Designing a minibinder against the bacterial ATP synthase epsilon chain

The target is the bacterial ATP synthase epsilon chain: MKKTFSVRVIHQSQGVMMRLNDARLVECRVAGGEVGIMAMHVPWMSVLEPGPLRVHTGRRVHELLVRGGLIRMLADGKLSCMVQDIFDADHIDVEDVRRHVLALEARQPFPVDEFEDLERDLSWHRQCLGAVERHLGALVQGVDDEEEEE

The starting minibinder is: DFVLPLDGNVKLTDEVREKLENAKTVDEKLDVIKENYPKYYKIFELAAKRLKMSRKDMLDLAYAFFNH

The predicted pose of the binder on its target:
Amino acid sequence: MKKTFSVRVIHQSQGVMMRLNDARLVECRVAGGEVGIMAMHVPWMSVLEPGPLRVHTGRRVHELLVRGGLIRMLADGKLSCMVQDIFDADHIDVEDVRRHVLALEARQPFPVDEFEDLERDLSWHRQCLGAVERHLGALVQGVDDEEEEE
Amino acid sequence: DFVLPLDGNVKLTDEVREKLENAKTVDEKLDVIKENYPKYYKIFELAAKRLKMSRKDMLDLAYAFFNH
């Protein structure tokens, strides 16, 4: 049994943003809830919901926040995630995220004709900021339970 | 809304690529996809509705799907 598979995360307008050839498990949200995806030979697809996308490659977990789109498994074991937006806390200017959240908050209450778009945009950027702050908190404390145990 | 099986790889034919290049608006391009790939168009439409995507975003998603 082959236990690895290829994963591509594709920004809908910018192209392939992440490519991993040794994934063992992908965790994400689809319509109906959270799922764990492993190597398989049956093609399928689903709507990919906004939220964490975690790709396990043996000793690493690659974590992205994705803004939704489509997810597809091909029969040859290649997984593609095609998304509206991608956020990687490891490669971010936290002050830009904070500034964007504050700018959106300052526009509240949102106009009726833009309300749903701007609320989703605010919700998305707040999720990104939360991920960044959690990442920075972990770096400052130098804490992973595994790293501190003897 | 749920996991759906695919028929395998689907690609844009040269004929459809030309029609897309000749179409002038986002809506015209989406109509080309609807006419030539109706099962997949339904999935793009469901995703756009559920995720509240613009018609432009829906088209970009479809292109990403067919090109990858």

All structures and binding outcomes here are model predictions, and experiments might show otherwise.

1. The first trial applies P5->E/A47->L/K52->I to the starting design. Binder P5, in strand 1, grazes target P43 and W44; A47, in helix 3, rests on target V47; and loop residue K52 meets target R120 through packing and a backbone hydrogen bond. Predicted affinity falls, so the start remains the incumbent, the best design so far. E5 has no stable partner, I52 keeps the old contacts, and L47 extends to target G69 and L70, while binder L51 loses target V47. The larger leucine may displace its neighbors, but this trial cannot separate the substitutions.

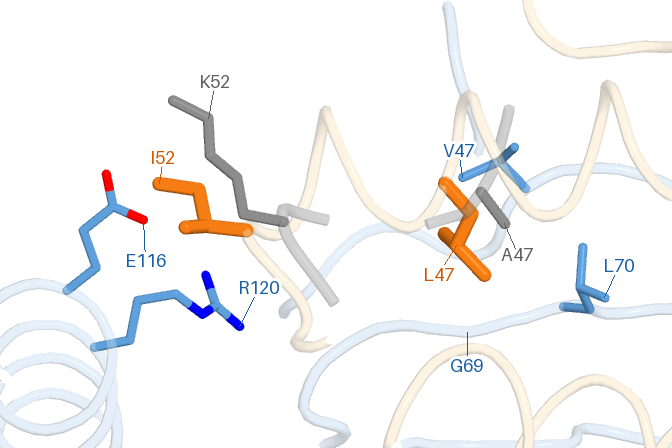
A47->L and K52->I near target V47, G69, L70 and R120, with old side chains gray, new ones orange and target residues blue. Each close-up shows one of several predicted models, with close polar atoms joined by dashes; the description keeps to bonds found in a majority of the models.

2. L61->I alters a helix 4 residue that lies against target G69, L70 and M82. The variant is superior by the score and becomes the incumbent. Isoleucine keeps target L70 and M82, gives up G69, and adds Q12 and V83. Both side chains are hydrophobic and equal in size, so shape is the likely explanation: isoleucine branches closer to the backbone, which may suit this surface.

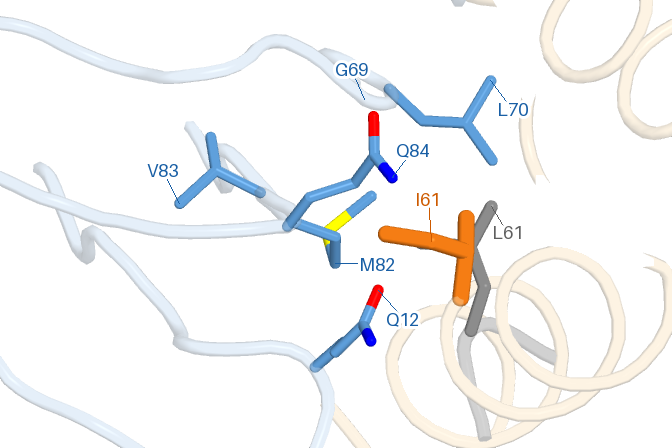
L61->I among target Q12, G69, L70, M82 and V83.

3. In helix 3, I43->M replaces a side chain that touches target M45. Predicted affinity rises, and the substitution is carried forward. Methionine has the same partner, while binder L6 gains a backbone hydrogen bond with target P43. The flexible, unbranched side chain may let the binder settle so that this bond can form.

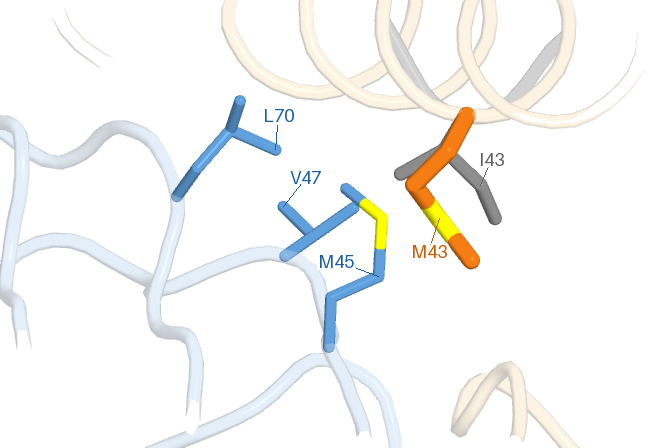
I43->M beside target M45, V47 and L70.

4. This trial combines V3->T/N9->D/K52->G. Binder V3, in strand 1, leans on target W44. In the loops, N9 touches target L74 and hydrogen-bonds to the backbone of target A75, and K52 engages target R120. The result is a predicted gain, and all three substitutions enter the incumbent. Yet their own contacts fade: T3 only skims target W44, M45 and S46, D9 has no lasting partner, and G52 scarcely reaches target R120. Elsewhere, binder L46 loses target V47, while binder F2 now lies against that valine and pairs with its backbone. Longer pairing along the target strand may outweigh the losses, though no single substitution can be credited.

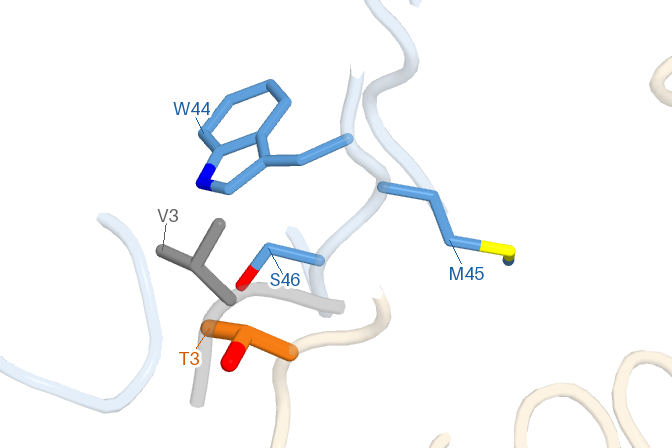
V3->T alongside target W44, M45 and S46.

5. D57->A removes a helix 4 carboxylate that touches target Q12 and hydrogen-bonds to it. Predicted affinity is essentially unchanged, and the incumbent stays. Alanine loses the bond and makes only faint contact with target Q12 and Q84. The bond may be worth little overall, as is common when water can satisfy the same polar groups.

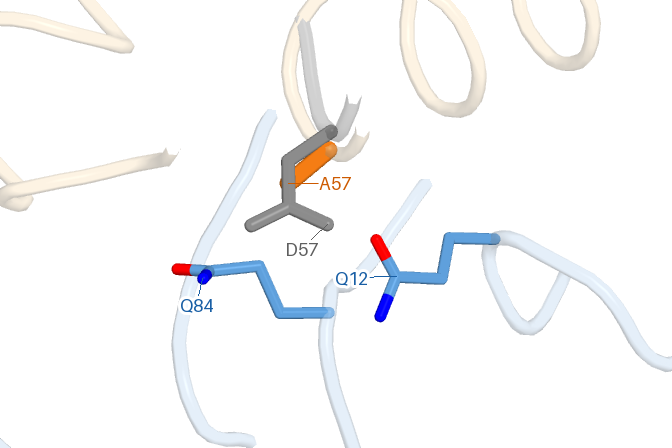
D57->A near target Q12 and Q84.

6. P5->Y puts an aromatic ring in strand 1, where proline brushes target P43 and W44. By the model, the variant is about as likely to bind as the incumbent, and it is not kept. Tyrosine lies against target V42 and W44, and binder D9 picks up target L74. The contacts do not explain why this added packing brings no benefit.

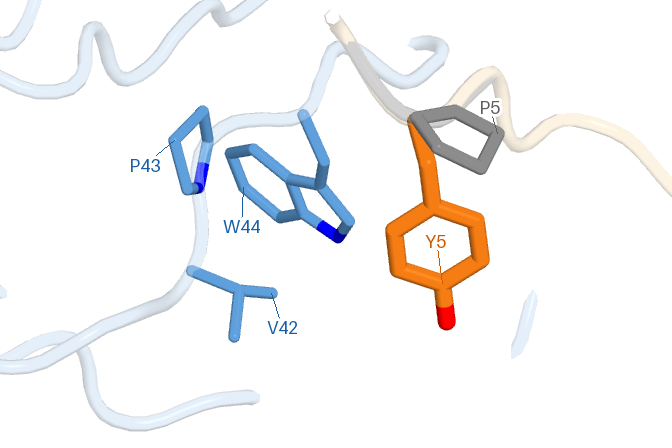
P5->Y next to target V42, P43 and W44.

7. L6->N/L51->N/A64->S makes three nonpolar positions polar. Loop residue L6 contacts target P43, W44, M45 and R72 and pairs with the backbone of P43. L51, in helix 3, sits among target V47, P50, G68 and G69, and A64, in helix 4, touches target M82. Predicted affinity falls sharply, and the incumbent stands. N6 hardly reaches the target, N51 retains only target G68, hydrogen-bonding to its backbone, and S64 still meets target M82. Binder F2 also loses its backbone bonds to target S46 and V47. Loss of the leucines' hydrophobic packing probably loosens the interface, although the share of each substitution is unknown.

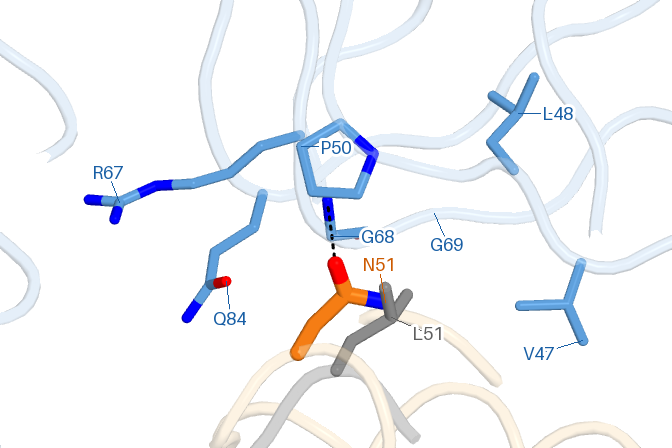
L51->N among target V47, P50, G68 and G69.

8. F65->L changes a helix 4 residue that touches target M45, L70, R72 and M82 and has a backbone hydrogen bond to R72. The two designs are comparable by the score, so F65 stays. Leucine keeps that bond and the packing with both target methionines, while binder H68 gains target V16. A smaller hydrophobic side chain apparently does enough here, without an aromatic ring.

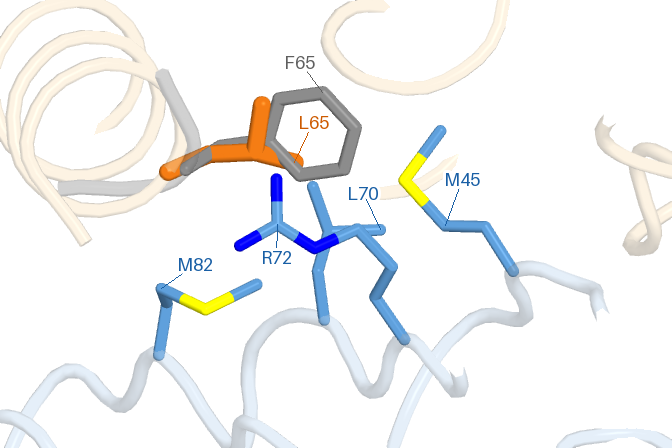
F65->L with target M45, L70, R72 and M82.

9. M53->L lies in the loop between helices 3 and 4, where methionine rests against target Q84. There is no clear predicted gain or loss, and the incumbent is retained. Leucine touches the same glutamine, which suggests that either of these similarly sized side chains can supply the contact.

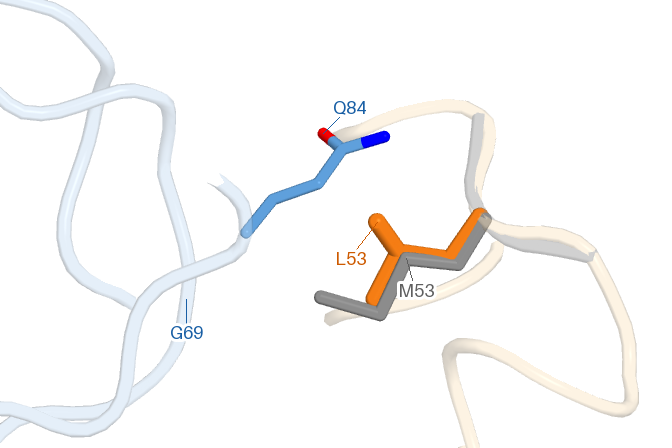
M53->L near target G69 and Q84.

10. The substitutions here are F2->Y/P5->Y/N22->D. Binder F2, just before strand 1, touches target A31 and V47 and makes backbone hydrogen bonds to target S46 and V47. P5 lightly meets target P43 and W44, and N22, in helix 1, has no persistent target contact. Predicted affinity holds about level, and none is adopted. Y2 reproduces the phenylalanine's contacts, Y5 again reaches target V42 and W44, and D22 remains unengaged. Given trial 6, the simplest reading is that each change is nearly neutral.

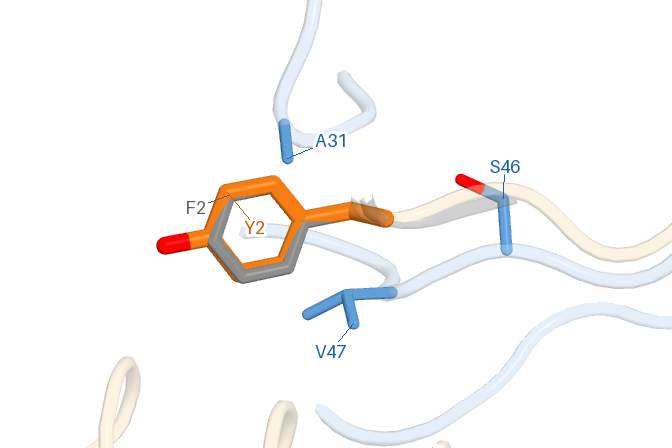
F2->Y beside target A31, S46 and V47.

11. V10->D/F44->Y/A47->G alters a loop residue with no regular target partner and two helix 3 residues: F44, against target L70, and A47, against target V47. The variant is far inferior by the score and is discarded. D10 forms a salt bridge with target R72 and Y44 keeps target L70, but G47 almost loses target V47, and binder I61 leaves target V83. Glycine removes a packing methyl group and tends to destabilize helices, so it is a plausible cause. Partly burying the new charge or hydroxyl could also be costly. Whatever the cause, the salt bridge does not compensate.

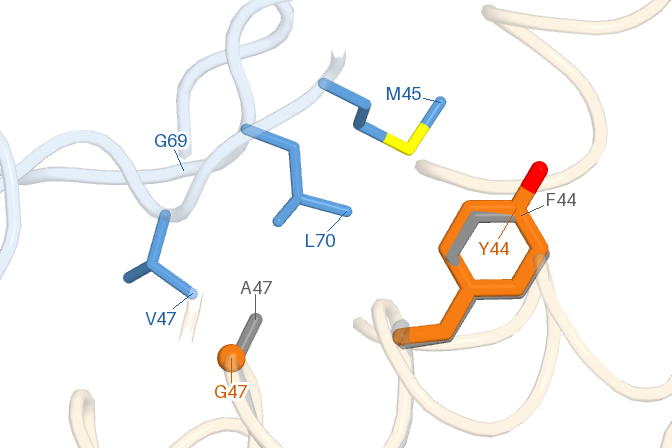
A47->G and F44->Y facing target M45, V47, G69 and L70.

12. G52->A adds a methyl group to the loop after helix 3, where glycine makes glancing contact with target R120. Predicted affinity shows little change, so the incumbent keeps glycine. Alanine restores packing against that arginine, which suggests that this contact contributes little.

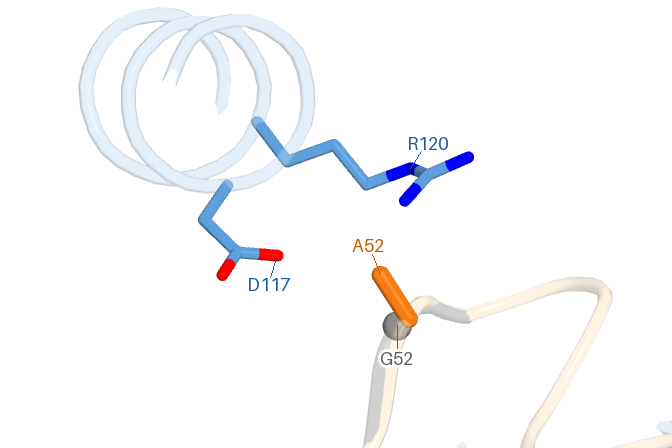
G52->A near target D117 and R120.

13. K49->Q/R50->V/M53->Y spans the end of helix 3 and the following loop. Binder K49 has no consistent partner, R50 touches target A31 and forms a salt bridge with target E49, and M53 meets target Q84. By the model, this design is less likely to bind, and the incumbent remains. Neither Q49 nor V50 engages the target, and binder F2 loses its packing with target V47. Y53 keeps target Q84 and adds hydrogen bonds to the backbone of target G68 and G69. Losing arginine's reach and positive charge is a likely reason, although that substitution is not tested alone.

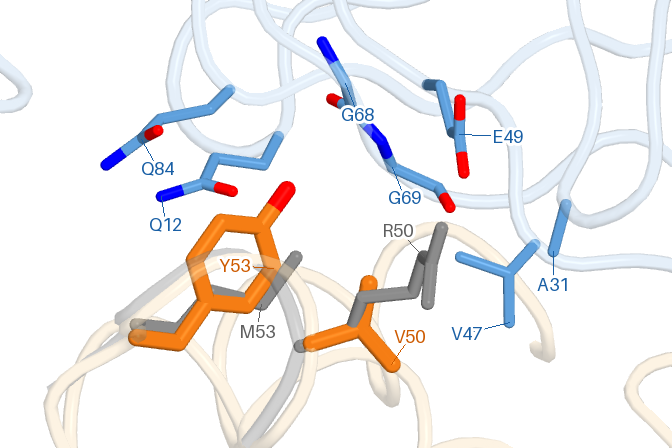
M53->Y and R50->V with target A31, E49, G68, G69 and Q84.

14. A47->L, now on its own, enlarges the helix 3 side chain that faces target V47. Predicted affinity decreases, and alanine stays. Leucine touches target G69 as well as V47, but binder L6 loses its backbone bond with target P43, and binder M43 loses target S46. The extra bulk probably wedges the surfaces apart. This agrees with trial 1 and, with the glycine variant in trial 11, suggests a space about the size of a methyl group.

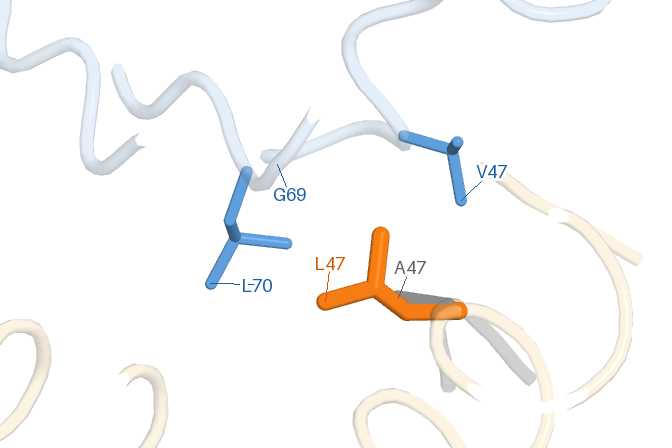
A47->L opposite target V47, G69 and L70.

15. H68->Y changes the binder's C-terminal residue, which touches target I10 and has backbone hydrogen bonds to target R8 and R72. The variant is neither clearly superior nor inferior by the score, and histidine is kept. Tyrosine preserves those interactions and extends to target G15 and V16. The backbone bonds, which either residue can make, may matter more than the size of the ring.

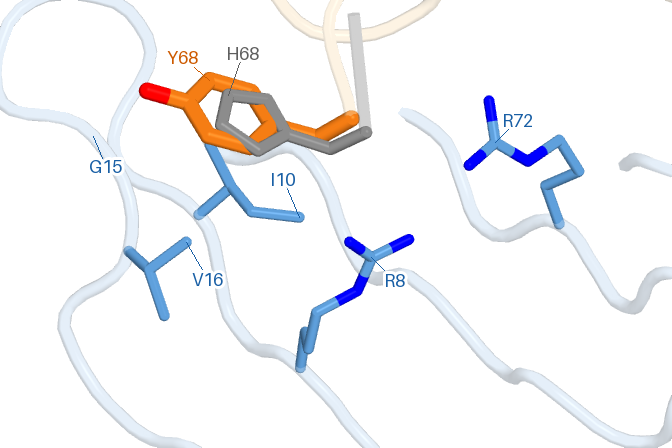
H68->Y among target R8, I10, G15, V16 and R72.

16. F2->Y alone adds a hydroxyl to the residue that lies against target A31 and V47 and makes backbone bonds to target S46 and V47. Predicted affinity stays about the same, and the incumbent is unchanged. Tyrosine retains all these contacts, as in trial 10, so the hydroxyl seems to be tolerated without adding anything useful.

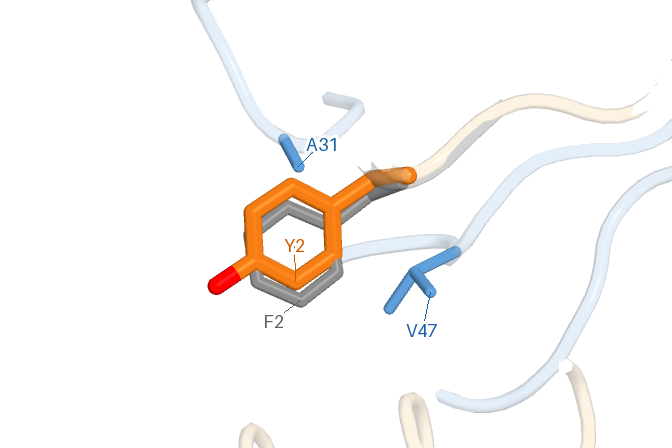
F2->Y against target A31 and V47.

The best design overall is the incumbent from trial 4, which carries V3->T/N9->D/I43->M/K52->G/L61->I. It is far superior to the start by the score, and its interface is predicted with confidence. Its sequence is: DFTLPLDGDVKLTDEVREKLENAKTVDEKLDVIKENYPKYYKMFELAAKRLGMSRKDMLDIAYAFFNH

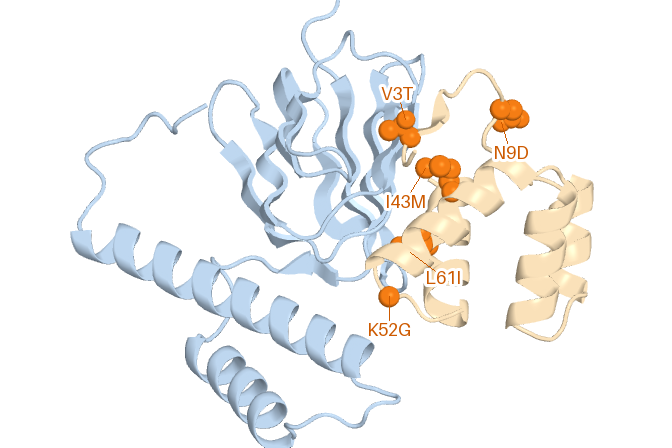
The final complex, with the target pale blue, the binder pale orange and side chains that differ from the start as orange spheres.

The predictions favor a binder that pairs its backbone with the target's and covers the neighboring hydrophobic surface. Binder F2, L4 and L6 pair with target V47, M45 and P43, respectively, and either phenylalanine or tyrosine serves at position 2. Helix 3 supplies fitted nonpolar side chains: flexible M43 on target M45, F44 on target L70, small A47 on target V47, and L51 beside target V47 and P50. In helix 4, isoleucine is preferred to leucine at 61, against target L70, M82 and V83, while 65 accepts phenylalanine or leucine against target M45 and M82. Among polar contacts, the predictions appear to favor keeping binder R50 opposite target E49. Binder positions 5, 53, 57 and 68 tolerate the single substitutions tried, and 52 takes glycine or alanine.

The clearest thing to avoid is added bulk at binder position 47. The combined trials also caution, less specifically, against glycine there, polar replacements for L6 and L51, and removal of R50. Extra side-chain contacts often leave predicted affinity unchanged, so each is best judged by whether the backbone pairing and hydrophobic fit around it survive.